Varying a nanobody against a glyoxalase-family protein

The surface covered by this nanobody was mostly beta strand, with exposed valines and a leucine, backbone groups free to form hydrogen bonds, and a few charged side chains. An aromatic loop and the end of the chain completed the site. The target was a glyoxalase/fosfomycin resistance/dioxygenase domain-containing protein from Myxococcota. All structures and changes in binding described here were computed, and none was checked by experiment.

Target sequence: MKVTRIVPLHVVDRIEPVLPFWCEAMGFSVVVEVPHDDAKGFVLLARDGEEIMLQTAASVRADLGDLEPFPTSLLYVNVASLDEVLAALPPGTKPVVGPRKTFYGADEVFVRDPAGTLVGFAQHTE

Starting nanobody sequence: EVQLVESGGGVVQPGGSLRLSCVASRIGYRLYFTAWYRQTPGNQRDWLATIFGDVSKNYADSVKGRFTVSRDNAKNTVYLQMNSLRPEDTALYYCRDFLRDYWGQGTLVTVSS

Predicted structure:
Amino acid sequence: MKVTRIVPLHVVDRIEPVLPFWCEAMGFSVVVEVPHDDAKGFVLLARDGEEIMLQTAASVRADLGDLEPFPTSLLYVNVASLDEVLAALPPGTKPVVGPRKTFYGADEVFVRDPAGTLVGFAQHTE
Amino acid sequence: EVQLVESGGGVVQPGGSLRLSCVASRIGYRLYFTAWYRQTPGNQRDWLATIFGDVSKNYADSVKGRFTVSRDNAKNTVYLQMNSLRPEDTALYYCRDFLRDYWGQGTLVTVSS
């Protein structure tokens, strides 16, 4: 199993009020944005080859469902092989979301680690 | 291994236009999430534009209104249309597959009178 990238995702109520901190103060660029309900639902922030995602609670709920507890953050972990991740999961680990294929071509599964942290594993196929 | 290949660079006068192209070396490789960067000697690569499928296009402030990113699904090609070029746009231009972090070798754009 090869991990190729890890990106933190912070769940926020609204993205627009947070952007001055990241973009104007910390010098990040919004390199992707996706709308949700006439506002920004998701953004990818980048600087110096490093990345952070922000997503609204409403957008997360539409994408991942009403999770219990609802996340304030998660880790998005790119892997070369999702099948190897699934095979490596400890006995009794039940996916919270997926496995599934997304509209942008990723195979994803979301699980909780033993500390309760939400972790999304993604394989980007062609 | 996948290689991205940029083309369309060249020499142009100020105010001119160029269209850059980005293709993948592997047949069937989908350019869904593509970004353009540029680099001058001694500096880091600067992000210019991103195209994410049919969902969004985003631009750096320095090129907004002058550059347009687009994708032709039938040709599996991503373009950067550069208009109103200035001498400070002289650089090596790269495309990047943002999901898989593959880069091209770059195509040189020179804007000079």
């Amino acid at each position: 199993m090869k991990v190729t990238r890890i990106v933190p995702l912070h769940v926020v109520d609204r993205i627009e009020p947070v952007l001055p901190f990241w973009c104007e103060a910390m010098g990040f660029s919004v390199v992707v944005e996706v709308p949700h309900d006439d506002a920004k639902g998701f953004v990818l922030l980048a600087r110096d080859g490093e990345e952070i995602m922000l997503q609204t609670a409403a957008s997360v709920r539409a994408d991942l469902g009403d999770l219990e507890p609802f996340p304030t953050s998660l880790l998005y972990v790119n892997v070369a092989s999702l099948d190897e991740v699934l095979a490596a999961l400890p006995p009794g680990t039940k996916p919270v979301v997926g496995p599934r294929k997304t509209f942008y071509g990723a195979d994803e599964v979301f699980v909780r680690d033993p500390a309760g942290t939400l972790v999304g594993f993604a394989q980007h196929t062609e | 291994e996948v290689q991205l290949v940029e083309s369309g660079g060249g020499v142009v006068q100020p105010g001119g236009s160029l269209r850059l192209s980005c293709v993948a070396s592997r047949i069937g490789y989908r350019l869904y999430f593509t970004a353009w960067y540029r680099q001058t000697p001694g500096n880091q690569r600067d992000w210019l534009a991103t195209i994410f499928g049919d969902v969004s296009k985003n631009y750096a402030d320095s090129v907004k209104g002058r550059f347009t990113v687009s994708r032709d699904n039938a040709k599996n090609t991503v373009y950067l249309q550069m208009n109103s070029l200035r001498p400070e746009d002289t650089a090596l231009y790269y495309c990047r597959d943002f999901l898989r972090d593959y880069w091209g070798q770059g195509t040189l754009v020179t804007v000079s009178s």

Residues were numbered sequentially along each chain, without an antibody numbering scheme. In the starting model, the binder's CDR2 loop hydrogen-bonded to the backbone of target Val31 and Glu33 and set Phe52 against a hydrophobic patch. CDR1 reached target Val32, Tyr104 and Glu126, while CDR3 met target Arg5, Leu44, Glu51 and the chain's end. Each variant was made from and compared with the reference, meaning the best design so far, initially the starting nanobody.

The first variant changed binder Asn58 to Arg and Arg100 to Lys, and predicted binding was much weaker. In CDR2, Asn58 had lain against target Val31 and Val32 and hydrogen-bonded to the Glu33 backbone. In CDR3, Arg100 had touched target His124 and Glu126 and bonded to the Thr125 backbone. The variant could not be placed reliably on the target, so the cause remained unclear.

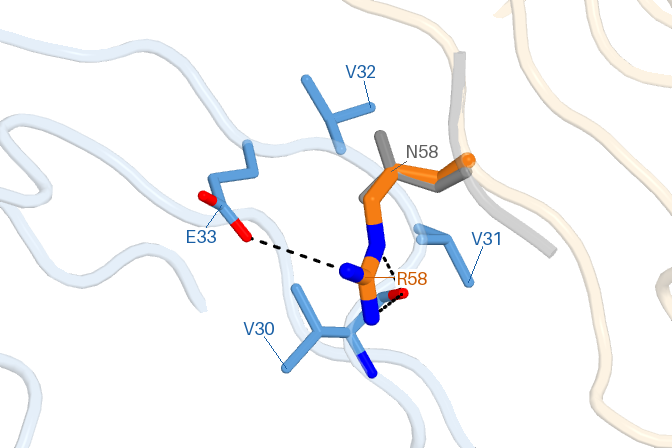
Binder Asn58 to Arg beside target Val30 through Glu33, with the old side chain in gray, the new one in orange and target residues in blue. In every panel, a dashed line is a polar contact in that particular model; the text counts only contacts that most of the models share.

Changing Phe52 to Trp in CDR2 gave a poorer predicted binder. Phenylalanine had nestled among target Val32, Val34, Phe103 and Tyr104, and tryptophan kept all of these but Phe103. Binder Trp47 also lost touch with target Ser29, and binder Phe98 with target Glu51, suggesting that the larger ring shifted how the nanobody sat.

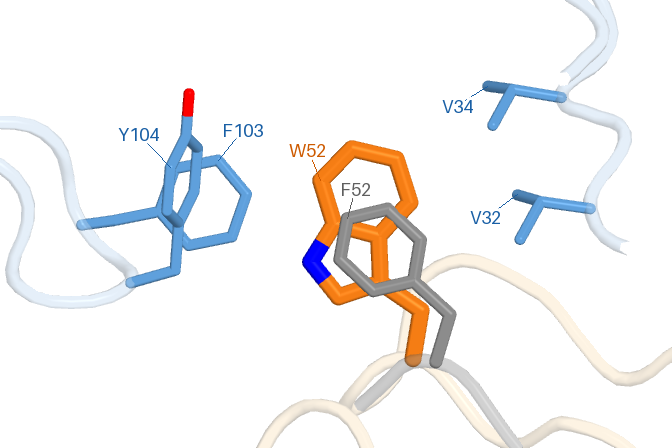
Binder Phe52 to Trp among target Val32, Val34, Phe103 and Tyr104.

The binder mutations Asn58 to Tyr and Phe98 to Glu were together expected to reduce affinity greatly. Phe98, in CDR3, had rested on target Val31, Leu44 and Glu51, with its backbone bonded to Arg5. No dependable model of the complex emerged. A carboxylate would plausibly be ill suited to those greasy and acidic neighbours, although the tyrosine may also have contributed.

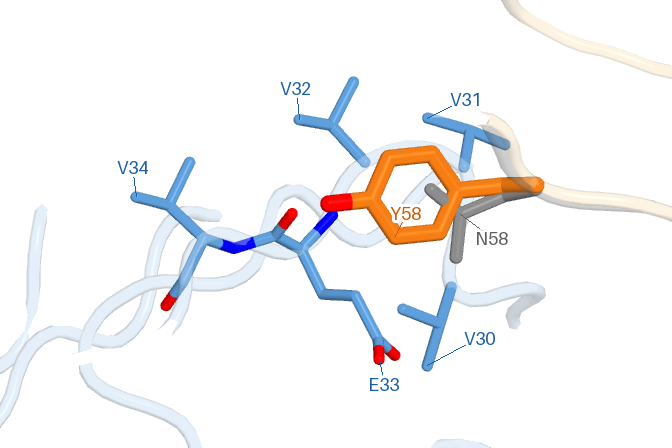
Binder Asn58 to Tyr, overlaid on the reference pose, near target Val30 through Val34.

With Thr50 to Lys in CDR2 and Arg100 to Asn in CDR3, predicted binding was far weaker. Thr50 had sat against target Val31 and hydrogen-bonded to its backbone. A long, charged lysine may not have fitted so close to the strand, and asparagine may have fallen short of the target's tail, but the pose was too uncertain to tell.

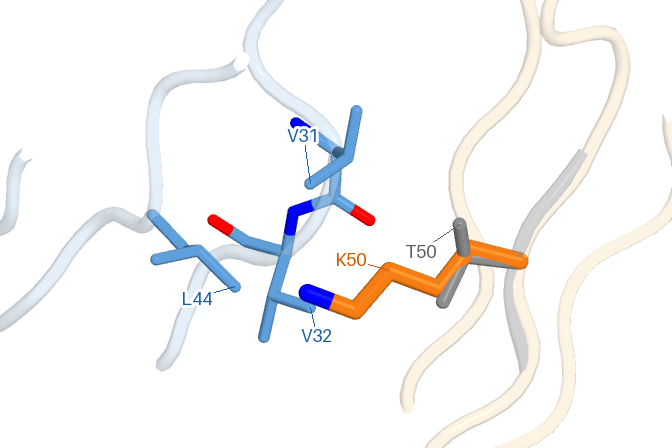
Binder Thr50 to Lys, overlaid on the reference pose, with target Val31, Val32 and Leu44.

Mutating Tyr32 to Phe in CDR1 was expected to enhance affinity. The tyrosine had leaned on target Tyr104 alone, whereas phenylalanine touched both Phe103 and Tyr104. Removing the hydroxyl probably let the ring settle more fully against this aromatic loop. The variant became the reference, carrying binder Phe32 forward.

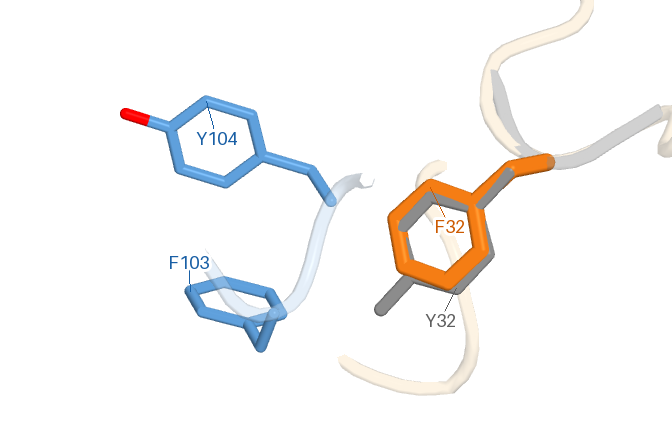
Binder Tyr32 to Phe beside target Phe103 and Tyr104.

Leu99 to Asp, in CDR3, made a much poorer predicted binder. Aspartate still touched target His124, as leucine had, but the neighbours on either side suffered: binder Phe98 came away from target Val31, and binder Arg100 lost its bond to the Thr125 backbone. Replacing a hydrophobic side chain with a short, charged one seemed to have unsettled the loop.

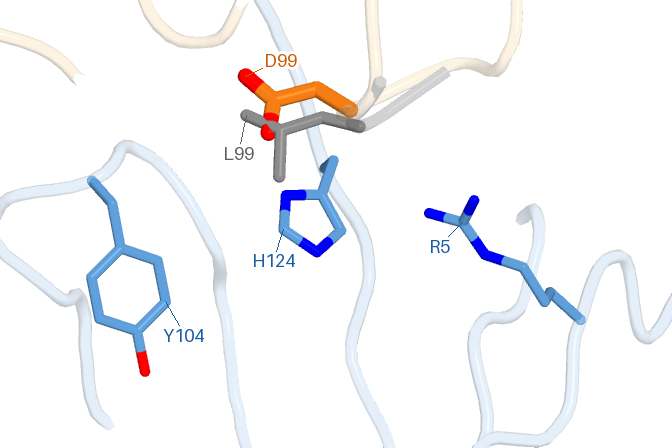
Binder Leu99 to Asp with target Arg5, Tyr104 and His124.

When binder Phe52 to Pro was combined with Asp101 to Trp, predicted binding became much weaker. Asp101 in CDR3, originally in a salt bridge with target Arg5, only grazed it in the current reference. Phe52 had far more to lose, since proline could hardly span the target's valines and aromatic loop. Without a trustworthy pose, however, the two effects could not be separated.

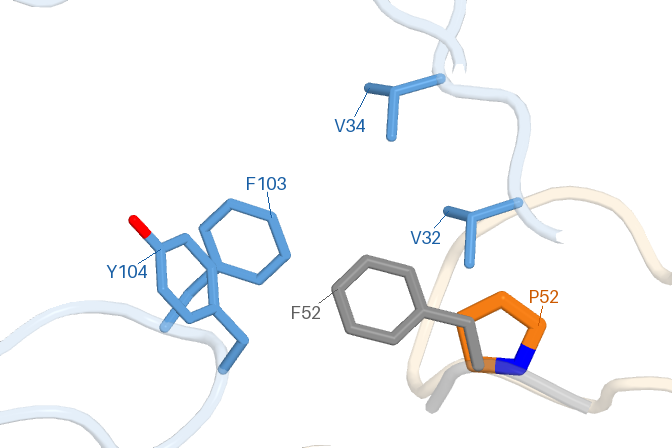
Binder Phe52 to Pro near target Val32, Val34, Phe103 and Tyr104.

Phe32 to Met in CDR1, paired with Asn58 to Val in CDR2, was expected to reduce affinity. Methionine only brushed target Phe103 and Tyr104, where the ring had packed. Valine lay along target Val31 through Glu33, but its nonpolar side chain could not replace the hydrogen bond to the Glu33 backbone. Binder Val55 also left target Val34. Any of these losses could have mattered.

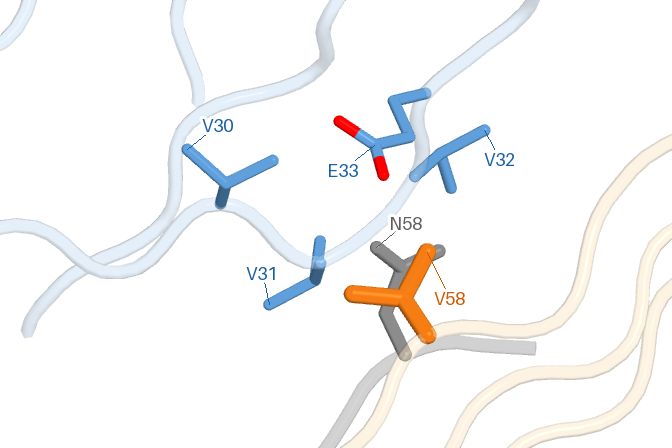
Binder Asn58 to Val along target Val30 through Glu33.

A variant carrying only binder Phe52 to Ile was a far poorer predicted binder. Its position on the target could not be established. Isoleucine preserved the hydrophobic character, so the patch formed by target Val32, Val34, Phe103 and Tyr104 appeared to select for shape too. Together with the tryptophan result, this pointed to a flat ring of phenylalanine's size.

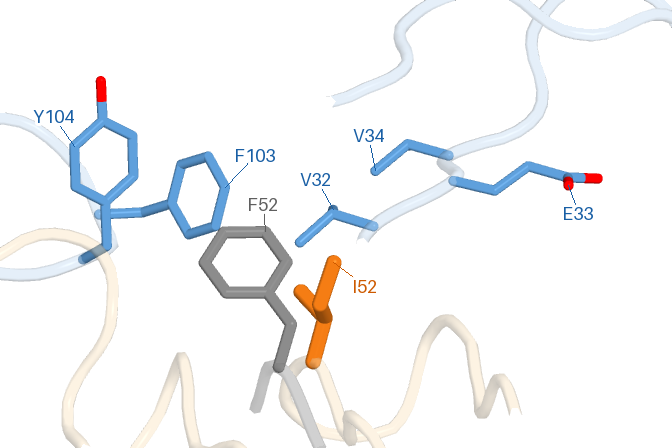
Binder Phe52 to Ile with target Val32 through Val34, Phe103 and Tyr104.

After Phe33 to Met in CDR1 and Arg100 to His in CDR3, predicted binding was weaker. Methionine retained the contact with target Val32. Histidine stayed against target His124 and hydrogen-bonded to its backbone, whereas arginine had bonded to that of Thr125. Such similar contacts did not readily explain the outcome.

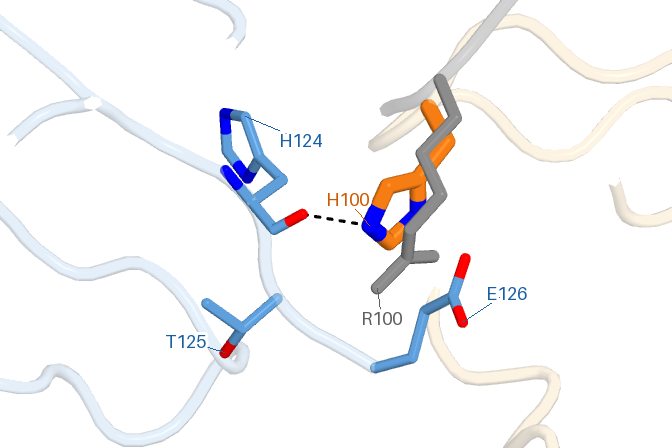
Binder Arg100 to His beside target His124, Thr125 and Glu126.

Introducing Ser56 to Asp in CDR2 with Phe98 to Tyr in CDR3 was expected to reduce affinity. Aspartate gave up serine's hydrogen bond to the backbone of target Glu33 and scarcely met the strand, perhaps repelled by that glutamate. Tyrosine gained a hydrogen bond to target Glu51 but lost contact with Val31. Elsewhere, binder Asn58 gained a bond to the Val31 backbone, while CDR2 lost some packing on target Val32 and Val34 and binder Arg96 lost its salt bridge to Glu51. The losses apparently outweighed the new bonds.

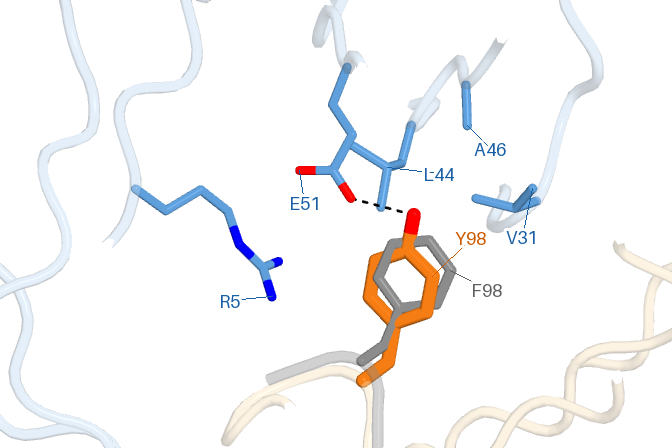
Binder Phe98 to Tyr among target Arg5, Val31, Leu44, Ala46 and Glu51.

The binder pair Phe32 to Val and Phe52 to Asp yielded much weaker predicted binding. Both rings had pressed against target Phe103 and Tyr104, and no convincing arrangement was found without them. Shrinking one and replacing the other with a charge probably removed much of the hydrophobic cover for that loop.

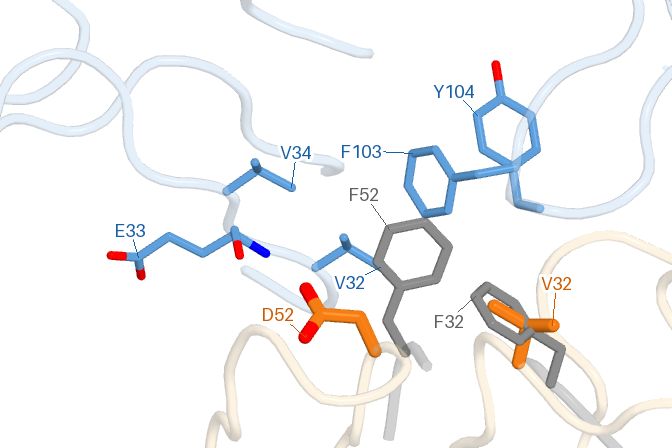
Binder Phe52 to Asp and Phe32 to Val with target Val32 through Val34, Phe103 and Tyr104.

Changing binder Thr50 to Met and Phe98 to Lys was expected to reduce affinity sharply. Both original residues had touched target Val31, and the new contacts could not be assigned with confidence. Lysine might in principle have paired with target Glu51, but it lacked a broad face for Val31 and Leu44, while methionine may have crowded the strand.

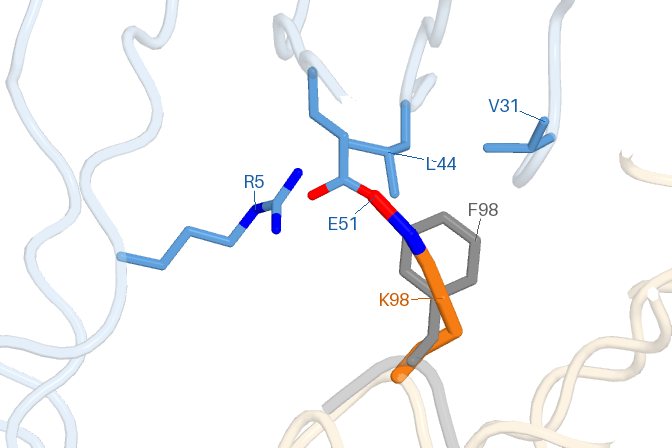
Binder Phe98 to Lys near target Arg5, Val31, Leu44 and Glu51.

Two CDR1 mutations, Tyr29 to Phe and Phe32 to Leu, produced a poorer predicted binder. Without its hydroxyl, binder residue 29 no longer stayed against target Glu126. Leucine reached target Tyr104 but not Phe103, and binder Phe52 slipped off target Val32. As with methionine earlier, a nonaromatic residue at position 32 covered the loop less fully, though its share of the outcome was unknown.

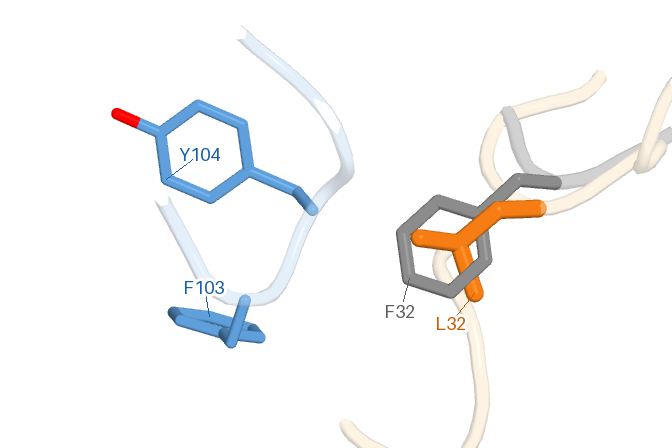
Binder Phe32 to Leu beside target Phe103 and Tyr104.

For Arg26 to Tyr in CDR1 with Thr50 to Val in CDR2, predicted binding was far weaker. Arg26 had only marginal contact with target Glu126 in the reference. Valine resembled threonine in shape but lacked a hydroxyl to offer the backbone of target Val31. The variant had no well-defined binding mode, and the contacts did not reveal why the effect was so large.

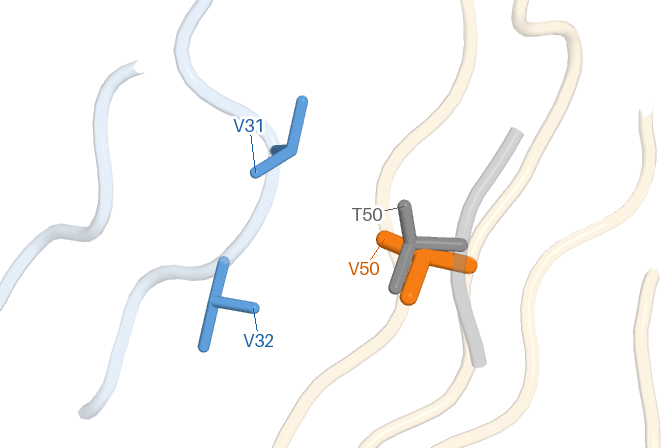
Binder Thr50 to Val next to target Val31 and Val32.

Combining binder Tyr29 to Phe with Asp101 to Ser gave a much poorer predicted binder. Residue 29 again let go of target Glu126, and serine lost aspartate's faint contact with target Arg5. Removing a negative charge near that arginine may have cost some attraction, but these small visible changes did not account for the size of the result.

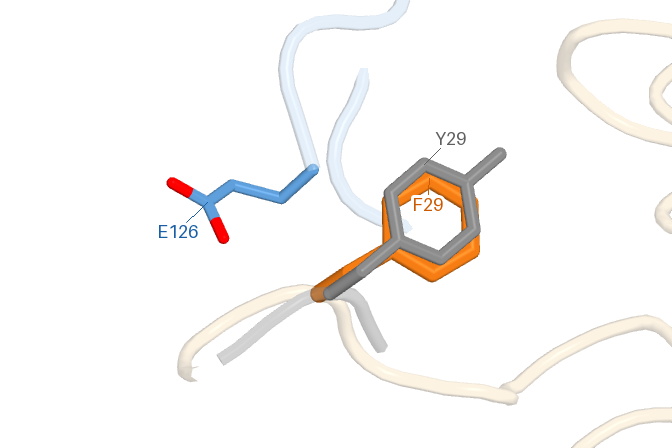
Binder Tyr29 to Phe near target Glu126.

Val55 to Ile in CDR2 and Phe98 to Trp in CDR3 were jointly expected to enhance affinity. In the reference, valine had packed only on target Val34, and the longer isoleucine reached Phe103 as well. Tryptophan kept the backbone bond to target Arg5 and the packing on Val31, Leu44 and Glu51, while extending to Ala46 and hydrogen-bonding to Glu51. Its large ring with a polar NH seemed well matched to a hydrophobic patch bordered by an acid. Binder Ser56 also gained packing on target Glu33. Neither mutation was tested alone, and both passed into the new reference.

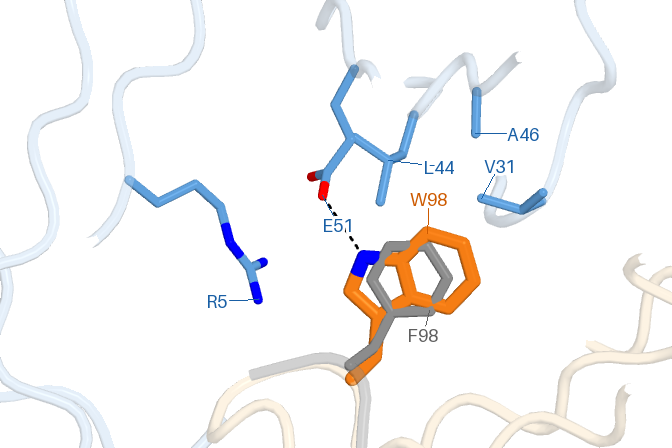
Binder Phe98 to Trp among target Arg5, Val31, Leu44, Ala46 and Glu51.

With Arg30 to Ile in CDR1 and Ser56 to Ile in CDR2, the nanobody was a far poorer predicted binder. In the reference, Arg30 had hydrogen-bonded to the backbone of target Phe103, and Ser56 to that of Glu33. Isoleucine side chains could supply neither bond, a plausible explanation that the unreliable pose left unconfirmed.

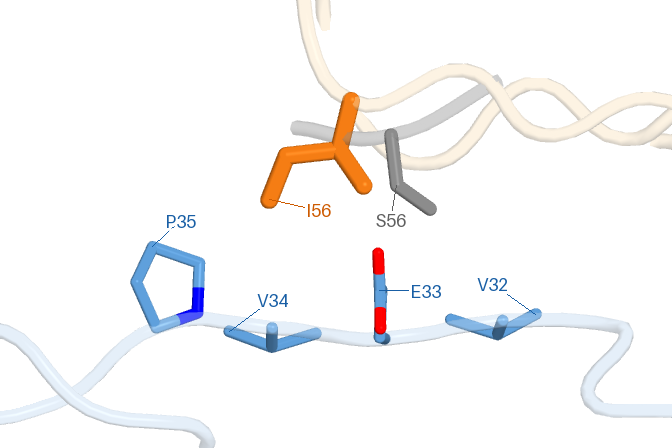
Binder Ser56 to Ile along target Val32 through Pro35.

The CDR2 mutations Thr50 to Ala and Asn58 to Lys made predicted binding stronger. Alanine gave up the hydrogen bond to target Val31 and hardly touched it, so that bond was dispensable in this setting. Asparagine had contacted target Val31 and hydrogen-bonded to Glu33. Lysine stretched across Val30 and Val31 and formed a salt bridge with Glu33, and binder Ser56 gained contact with target Val32. The small alanine may have let CDR2 settle differently, which could help explain why a positive charge at position 58 was accommodated here when the earlier arginine variant had fared badly. Both mutations were kept, with their separate contributions unresolved.

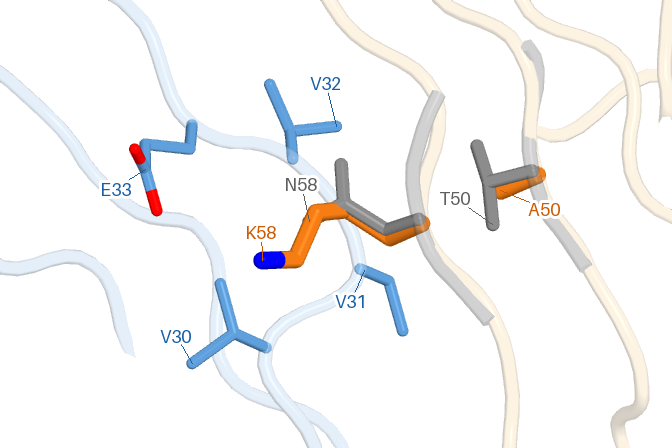
Binder Asn58 to Lys and Thr50 to Ala beside target Val30 through Glu33.

That variant was the best design overall and a far better predicted binder than the starting nanobody, with a confidently modelled interface. It carried Tyr32 to Phe, Thr50 to Ala, Val55 to Ile, Asn58 to Lys and Phe98 to Trp.

Final nanobody sequence: EVQLVESGGGVVQPGGSLRLSCVASRIGYRLFFTAWYRQTPGNQRDWLAAIFGDISKKYADSVKGRFTVSRDNAKNTVYLQMNSLRPEDTALYYCRDWLRDYWGQGTLVTVSS

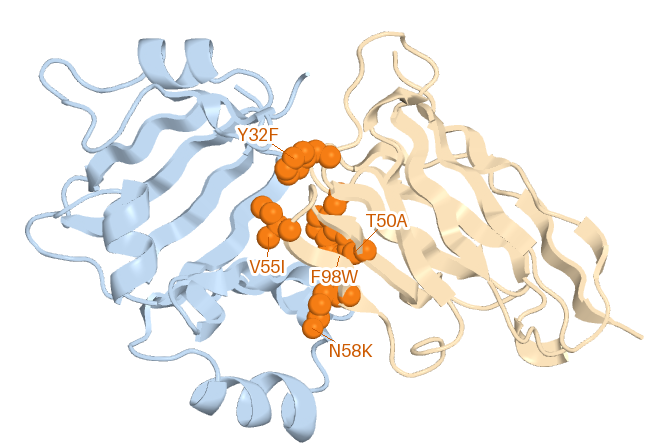
The whole final complex, with the target in pale blue, the binder in pale orange and side chains that differ from the start as orange spheres.

The predictions favored a binder that covered the target's valine-rich strand and aromatic loop with closely fitted hydrophobic side chains. The clearest evidence, from single mutations, supported phenylalanine at binder positions 32 and 52, against target Phe103 and Tyr104, and leucine over aspartate at position 99, beside His124. Paired mutations supported binder Ile55, spanning target Val34 and Phe103, with Trp98, covering Leu44 and Ala46 and bonding to Glu51. They also supported a small residue at position 50 together with Lys58 facing target Glu33. Around these, binder Phe33 and framework Trp47 packed on the strand, Tyr29 met target Glu126, and Arg30, Ser56 and Arg100 hydrogen-bonded to the target's backbone.

The predictions disfavored a larger ring or a nonaromatic side chain at binder position 52 and an acid at 99. Less certainly, because the mutations came in pairs, they argued against aliphatic residues at 32, charges at 98, long side chains at 50, and replacing Tyr29, Ser56 or Arg100. Overall, they favored extending the hydrophobic packing while giving the target's nearby glutamates a hydrogen-bond donor or a positive charge.